# Substitutions in a minibinder against DNA-binding protein HU

The target is DNA-binding protein HU from unclassified Planctomycetota.

Target sequence: MGNRVQTTTKKDLVNRIADETGQTKVVVKEIVQRFLDEVIDELASGNRLEFREFGVFEVRERAARRAQNPRTLQKVEVPSKRVVKFKVGRLMREKVEDPPEEEPVVKPEPEKLEPAKPPIPRPSSNSPF

Starting binder sequence: SSSSSEKEKAKALIAYIMKAMGASPDPLEKFIKAAVEVLNKHGIDVTVEEAKEAAEEALRKSS

Computed backbone of the complex, before any changes:
């Protein structure tokens, strides 16, 4: 089982959307950036963002705590901080937890194992009519 | 004309994004306004109302 994990960047998504919609990459990139900026601004305001079947972004607060500096053994206060939490929506959960046959397999061939030799053209299959 | 073809592609882009996120146009109107601003900046003459209508139509057809 391979452990290859591919990273898809914002640029990759922008290119894909532009190809699928026929819109220029510059316009798609700017709209995607504005969308992401609006998401960040909404969460920075402490608001909840609900994208129905996709999922929900919300802000949670971690309690203040004390920690010890491991080098000096001196106690340090760690203030409370706000963190973003993402709750997976139904559509995403179903697709991730029940993986589809979308993974890039070379070919689900049942038993054709003659790859090293080019398929010999059987003349009978190339009918002469 | 080319202006009309660019307008239709812009509406399709907005509908594509709104559908992909499962959003409705009403709760995300500020996102639609931002997208229209970008489109207008690039010379594509789309109004917010036209973009909202395109998003709503796309969501209706997909249901």
């Amino acid at each position: 089982m391979g452990n290859r994990v591919q990273t898809t960047t914002k640029k990759d998504l922008v290119n894909r959307i532009a190809d699928e919609t026929g819109q220029t990459k510059v316009v798609v990139k700017e709209i995607v950036q504005r969308f992401l900026d609006e998401v960040i601004d909404e969460l920075a305001s402490g608001n909840r963002l609900e994208f129905r079947e996709f999922g929900v972004f919300e802000v949670r607060e971690r309690a203040a705590r004390r920690a010890q500096n491991p080098r000096t053994l001196q106690k340090v206060e760690v203030p409370s901080k706000r963190v973003v939490k993402f709750k997976v929506g139904r559509l995403m959960r179903e697709k991730v937890e029940d993986p589809p046959e979308e993974e890039p397999v070379v070919k689900p061939e049942p038993e054709k194992l003659e790859p090293a030799k080019p398929p010999i053209p059987r003349p009978s299959s190339n009918s002469p009519f | 004309s080319s202006s009309s073809s660019e307008k239709e592609k812009a509406k399709a882009l907005i509908a594509y994004i709104m559908k992909a996120m499962g959003a409705s146009p009403d709760p995300l109107e500020k996102f639609i306004k931002a997208a229209v601003e970008v489109l207008n900046k690039h010379g594509i003459d789309v109004t917010v109302e036209e973009a909202k209508e395109a998003a709503e139509e796309a969501l209706r057809k997909s249901s």

All structures and all changes in binding described here come from prediction, not measurement.

(1) The first mutant changes leucine 13 to valine in the binder's first helix and methionine 21 to phenylalanine in the following loop. Computed binding goes up. Val13 keeps the leucine's contacts with target Thr21, Gln23 and Val28 and adds Ile17 and Ile31. Phe21, like the methionine, lies against target Phe35, Phe51 and Phe54, an aromatic cluster that may favor another ring. Binder Ala12 now meets target Thr21, while binder Tyr16 loses its hydrogen bond to target Glu20. Either substitution could account for the gain, and the mutant becomes the parent, the design on which further substitutions are made.

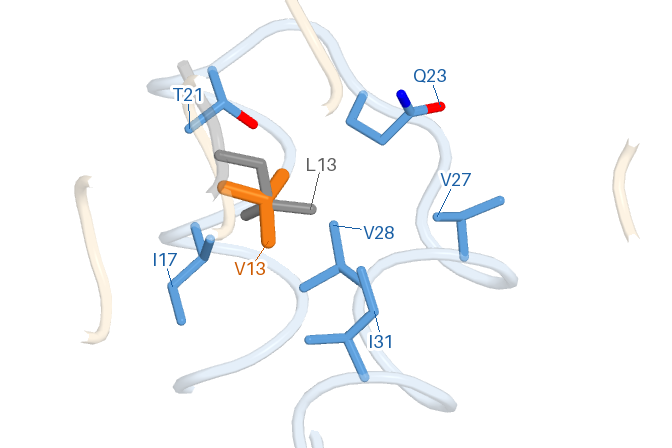
Leucine 13 (old side chain, gray) to valine (new, orange), with target Ile17, Thr21, Gln23, Val28 and Ile31 in blue. Each close-up shows one of several predicted models, with close polar atoms joined by dashes; the description keeps to bonds found in a majority of the models.

(2) Changing isoleucine 17 to leucine in the binder's first helix is predicted to be tolerated. The isoleucine rests on target Phe35, whereas the leucine only grazes target Ile17 and Ile31. Binder Pro27 gains packing on target Leu49, while binder Val13, Tyr16 and Leu28 each lose some. These shifts have little net effect, and the parent is kept.

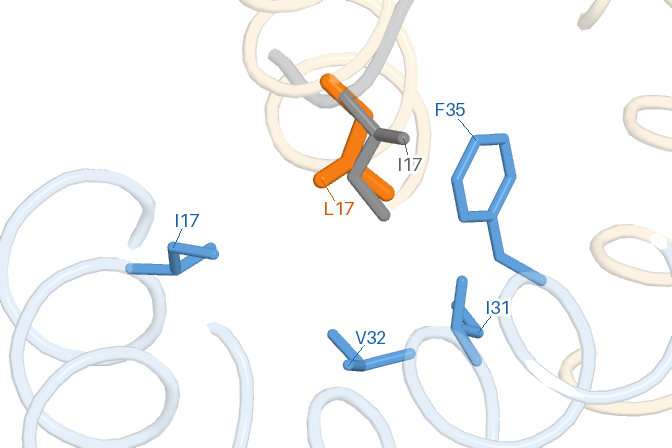
Isoleucine 17 to leucine, with target Ile17, Ile31, Val32 and Phe35.

(3) This mutant combines serine 2 to proline near the N terminus, alanine 20 to arginine in the first helix and proline 27 to phenylalanine in the second. It ranks better than the parent. Pro27 has no lasting contact, but Phe27 reaches target Phe35, Glu38, Val39, Leu49 and Phe51, while binder Leu28 leaves target Phe51. Neither Pro2 nor Arg20 engages the target steadily. Covering this largely hydrophobic patch is the likeliest source of the gain, although Phe27 is not tested alone. All three substitutions are carried forward.

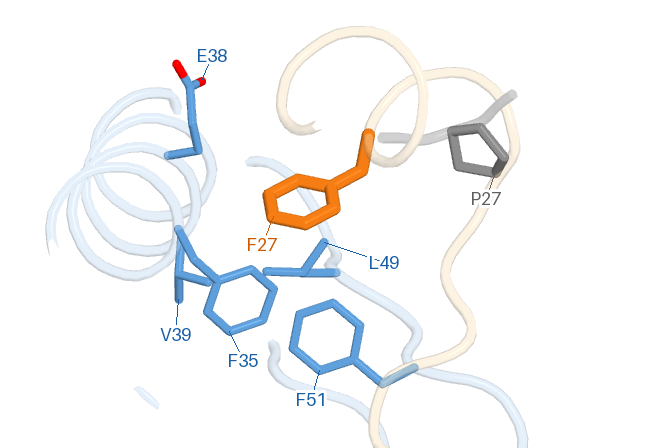
Proline 27 to phenylalanine, with target Phe35, Glu38, Val39, Leu49 and Phe51.

(4) In the second helix, phenylalanine 27 to glutamate, phenylalanine 31 to valine and valine 38 to arginine together give a large predicted loss. In the parent, Phe27 covers the hydrophobic patch, Phe31 meets target Ile31 and Phe35, and Val38 meets target Glu30 and Ile31. The mutant cannot be placed reliably on the target, so its contacts are unknown. Adding charges while shrinking an aromatic side chain plausibly spoils this nonpolar face. The parent stands.

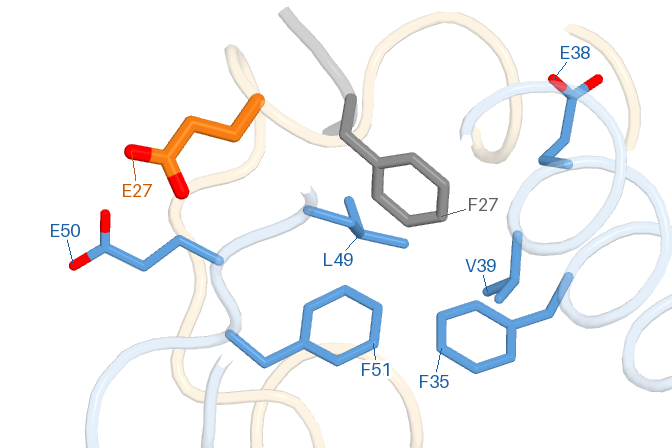
Phenylalanine 27 to glutamate, with the mutant overlaid on the parent's pose beside target Phe35, Glu38, Val39, Leu49 and Phe51.

(5) With phenylalanine 27 to leucine and glutamate 37 to glycine, both in the second helix, computed binding goes down. Leu27 keeps target Leu49 and Phe51 and adds Glu42, but no longer reaches Phe35, Glu38 or Val39. Gly37 gives up the salt bridge to target Arg34, and glycine also tends to destabilize helices. Either substitution could be responsible, and neither is kept.

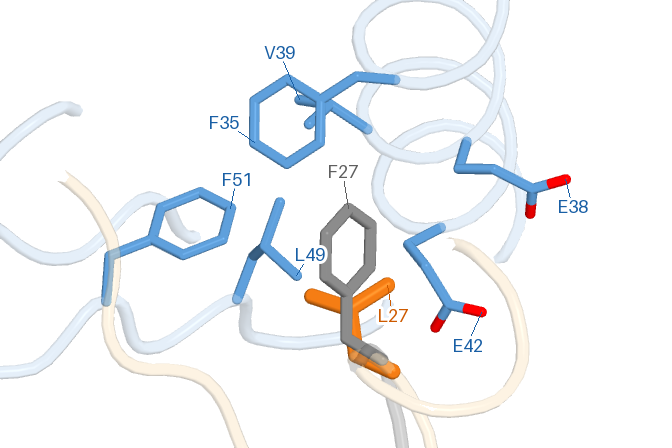
Phenylalanine 27 to leucine, with target Phe35, Glu38, Val39, Glu42, Leu49 and Phe51.

(6) Pairing glutamate 6 to serine in the first helix with phenylalanine 31 to glycine in the second is predicted to be damaging. Binder position 6 only brushes target Gln23 in either form. Gly31 has no side chain to replace the ring against target Ile31 and Phe35, which probably explains the loss despite a new contact between binder Phe27 and target Glu42. The parent is unchanged.

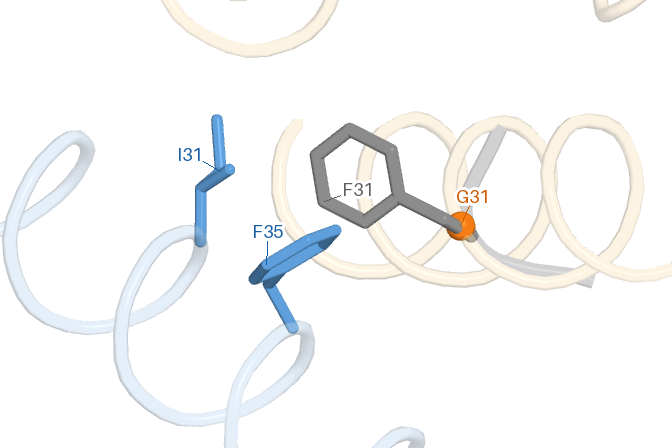
Phenylalanine 31 to glycine, with target Ile31 and Phe35.

(7) This mutant carries valine 13 to histidine in the first helix, glycine 22 to tyrosine in the loop and phenylalanine 27 to methionine in the second helix. It ranks far worse. The larger, more polar His13 loses target Ile17 and Gln23, Met27 retains only target Leu49, and binder Ile17 comes away from target Phe35. Tyr22 preserves the backbone hydrogen bond to target Arg52. Poorer packing along both helices is the likely cause, and the mutant is set aside.

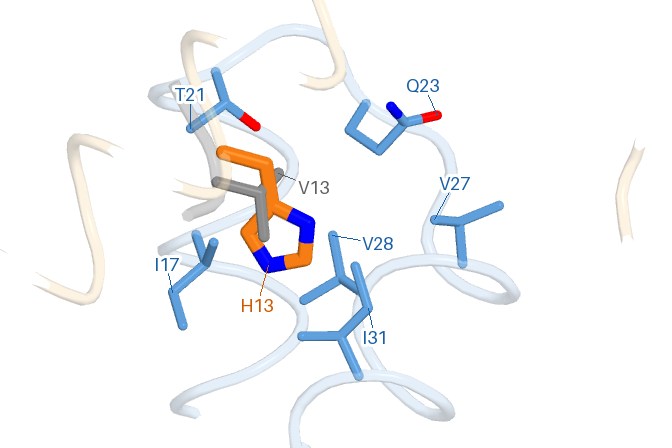
Valine 13 to histidine, with target Ile17, Thr21, Gln23, Val28 and Ile31.

(8) Changing serine 62 to alanine in the third helix leaves computed binding about the same. Both residues make only glancing contact with target Arg52, so the hydroxyl appears to contribute little. The parent keeps its serine.

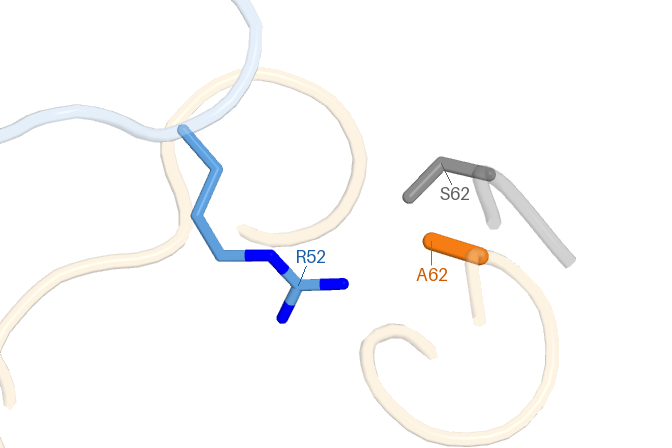
Serine 62 to alanine, with target Arg52.

(9) Valine 13 to leucine restores the starting residue in the first helix and gives a predicted loss. Leu13 touches target Thr21, Gln23, Val28 and Ile31 but misses Ile17. Binder Lys9 and Ala12 lose target Gln23 and Thr21, respectively, and the return of the hydrogen bond from binder Tyr16 to target Glu20 does not compensate. This mutant isolates position 13 and suggests that the compact valine lets the helix settle more snugly against the target. Val13 stays.

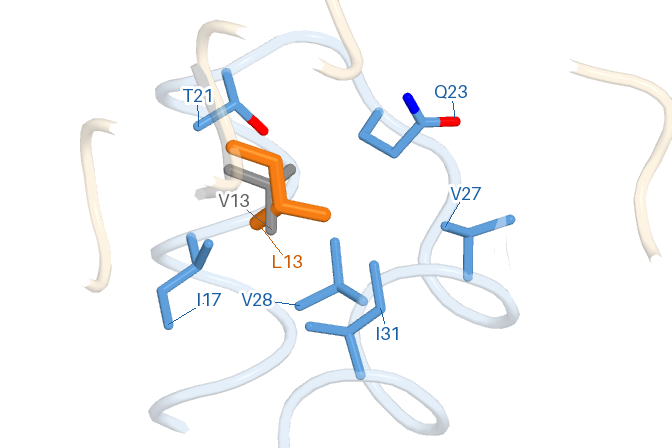
Valine 13 to leucine, with target Ile17, Thr21, Gln23, Val28 and Ile31.

(10) The mutant with tyrosine 16 to glutamate, in the first helix, ranks worse. The tyrosine lies against target Ile17 and Glu20. Glutamate loses this packing and brings a negative charge close to that of target Glu20, so repulsion probably adds to the cost of removing the ring. The parent is retained.

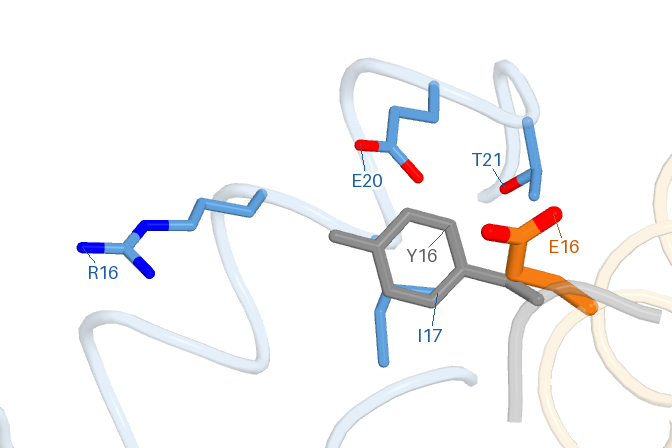
Tyrosine 16 to glutamate, with target Arg16, Ile17, Glu20 and Thr21.

(11) Aspartate 26 to tyrosine and phenylalanine 31 to isoleucine, both in the second helix, are together predicted to be tolerated. Tyr26 removes a like charge near target Glu42 but scarcely contacts that residue. Binder Ile31 keeps target Phe35 and trades target Ile31 for Glu38. Binder Ile17 and Phe27 both leave target Phe35, gaining target Ile31 and Glu42 respectively, and binder Lys30 forms a salt bridge with target Glu38. Better electrostatics may offset poorer aromatic packing. Neither substitution is adopted.

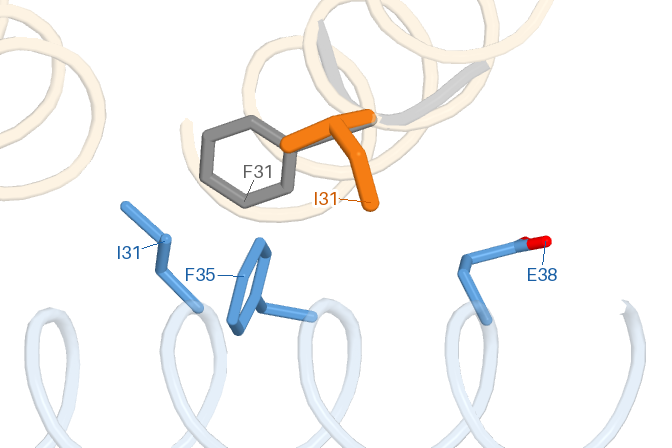
Phenylalanine 31 to isoleucine, with target Ile31, Phe35 and Glu38.

(12) This mutant has a substitution in each helix: alanine 10 to asparagine, phenylalanine 31 to tyrosine and serine 62 to glutamate. Computed binding goes down sharply. Asn10 gains a hydrogen bond to target Gln23, and Tyr31 gains one to the backbone of target Ile31 in place of packing against that residue. Glu62 has no persistent contact. Binder Lys9 and Ala35 lose target Gln23 and Ile31, respectively, while binder Ile44 gains target Val27. The hydrogen bonds may not repay the lost packing, but the contacts do not fully explain so large a drop. The parent stands.

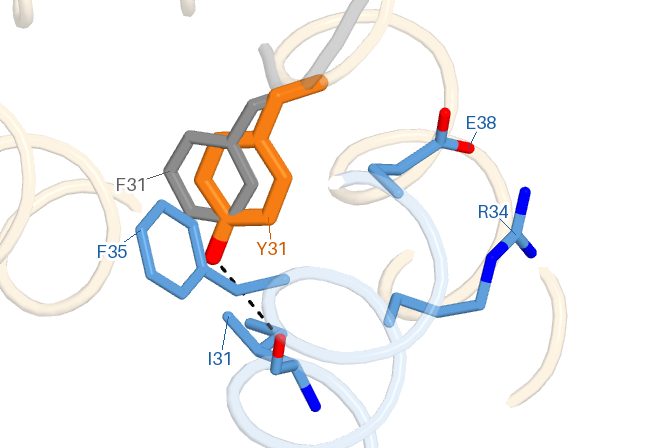
Phenylalanine 31 to tyrosine, with target Ile31, Arg34, Phe35 and Glu38.

(13) Glycine 22 to arginine, in the loop after the first helix, is predicted to be advantageous. The hydrogen bond between its backbone and that of target Arg52 persists, and the new side chain lies against Arg52 and forms a salt bridge with target Glu53. Binder Phe27 also picks up target Glu42. Arginine seems to suit this site because its long stem can pack while its charged tip reaches the acid. This mutant becomes the parent.

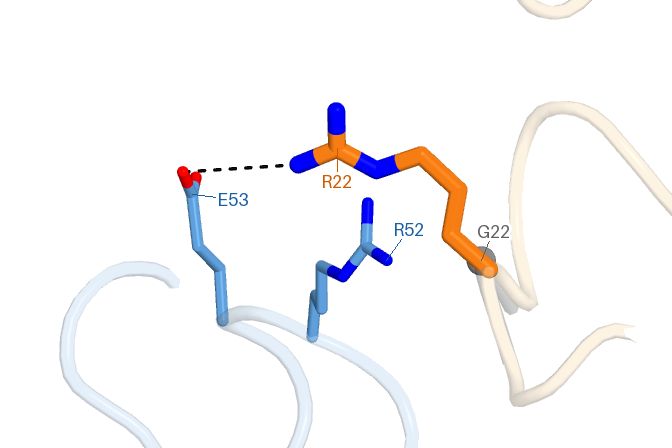
Glycine 22 to arginine, with target Arg52 and Glu53.

(14) Made alone in the second helix, phenylalanine 31 to tyrosine ranks worse than the new parent. Tyr31 again exchanges packing on target Ile31 for a hydrogen bond to its backbone, and contacts target Arg34, Phe35 and Glu38. Binder Ile17 gains target Val32, but binder Ala35 loses target Ile31 and binder Arg22 loses its salt bridge. Accommodating the hydroxyl appears to disturb the fit both nearby and farther along the interface. Phe31 is kept.

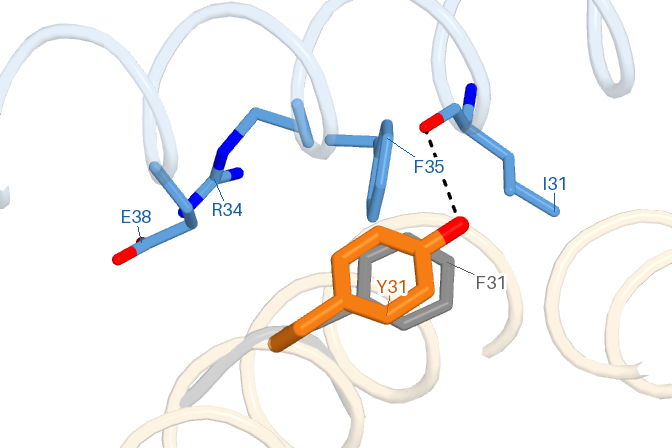
Phenylalanine 31 to tyrosine, beside target Ile31, Arg34, Phe35 and Glu38.

(15) Serine 63 to glutamine, at the binder's C terminus, is predicted to be neutral. Neither residue stays in contact with the target, consistent with a position outside the interface. The substitution is not carried forward.

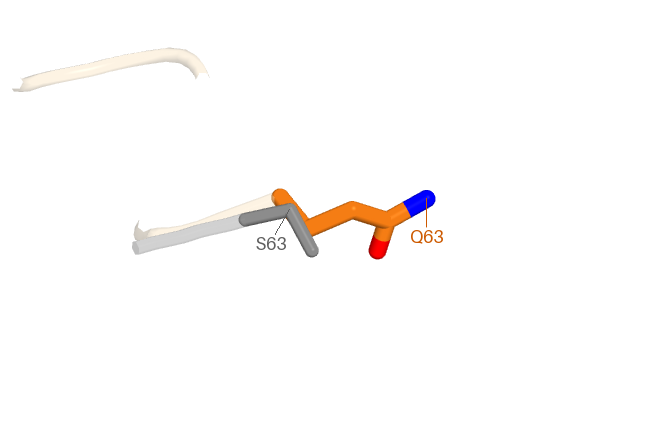
Serine 63 to glutamine, with the parent overlaid on the mutant's pose and no target residue near enough to draw.

(16) Combining tyrosine 16 to leucine in the first helix with phenylalanine 21 to leucine in the loop brings a predicted loss. Leu16 still meets target Ile17 and Glu20. Leu21 keeps target Phe35 and Phe51 but falls short of Phe54, and the salt bridge from binder Arg22 to target Glu53 disappears. The contacts point toward position 21, although a cost at position 16 cannot be excluded. The parent is unchanged.

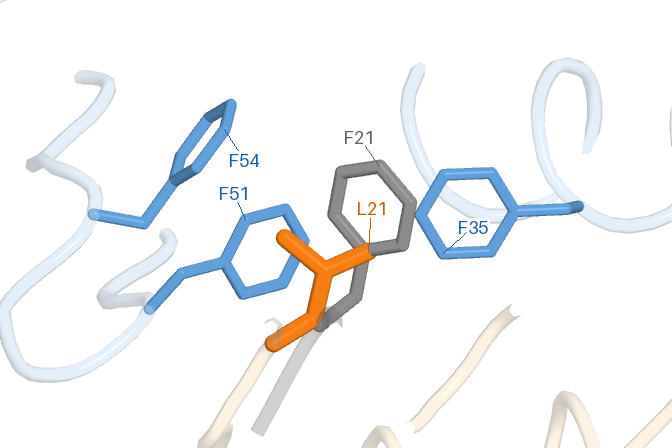
Phenylalanine 21 to leucine, with target Phe35, Phe51 and Phe54.

(17) Tyrosine 16 to aspartate, in the first helix, is predicted to be severely damaging. As with glutamate, packing against target Ile17 and Glu20 gives way to a probably repulsive approach to Glu20. The contacts do not show why the loss is larger here, though aspartate's low helix propensity may contribute. Tyr16 is retained.

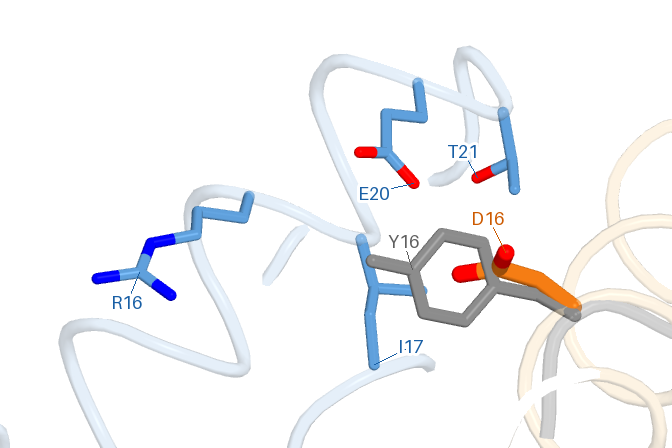
Tyrosine 16 to aspartate, with target Arg16, Ile17, Glu20 and Thr21.

The best design overall is mutant 13, which ranks far better than the starting binder and has a confidently predicted interface. It carries serine 2 to proline, leucine 13 to valine, alanine 20 to arginine, methionine 21 to phenylalanine, glycine 22 to arginine and proline 27 to phenylalanine.

Final binder sequence: SPSSSEKEKAKAVIAYIMKRFRASPDFLEKFIKAAVEVLNKHGIDVTVEEAKEAAEEALRKSS

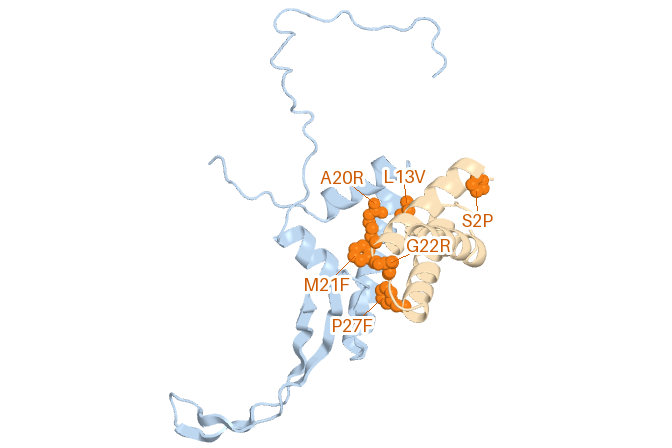
The final complex, with the target in pale blue, the binder in pale orange and side chains that differ from the start as orange spheres.

The predictions favor a binder that covers the target's hydrophobic surface with closely fitting side chains. Phenylalanines at binder positions 21, 27 and 31 gather around target Phe35 and between them reach target Ile31, Val39, Leu49, Phe51 and Phe54, though the evidence for positions 21 and 27 comes only from combined substitutions. Binder position 13 prefers compact valine to leucine, and position 16 suits an uncharged side chain such as tyrosine against target Ile17 and Glu20.

Around this core, the favored design pairs opposite charges. Binder Arg22 meets target Glu53, while binder Lys30, Glu37 and Lys41, present from the start, meet target Glu42, Arg34 and Glu30, respectively. Substitutions confined to the binder's C terminus make little predicted difference. The predictions disfavor an acid at binder position 16 and a hydroxyl on the ring at position 31, and they suggest avoiding smaller side chains at 21 and 27, glycine at 31 and new charges within the hydrophobic face.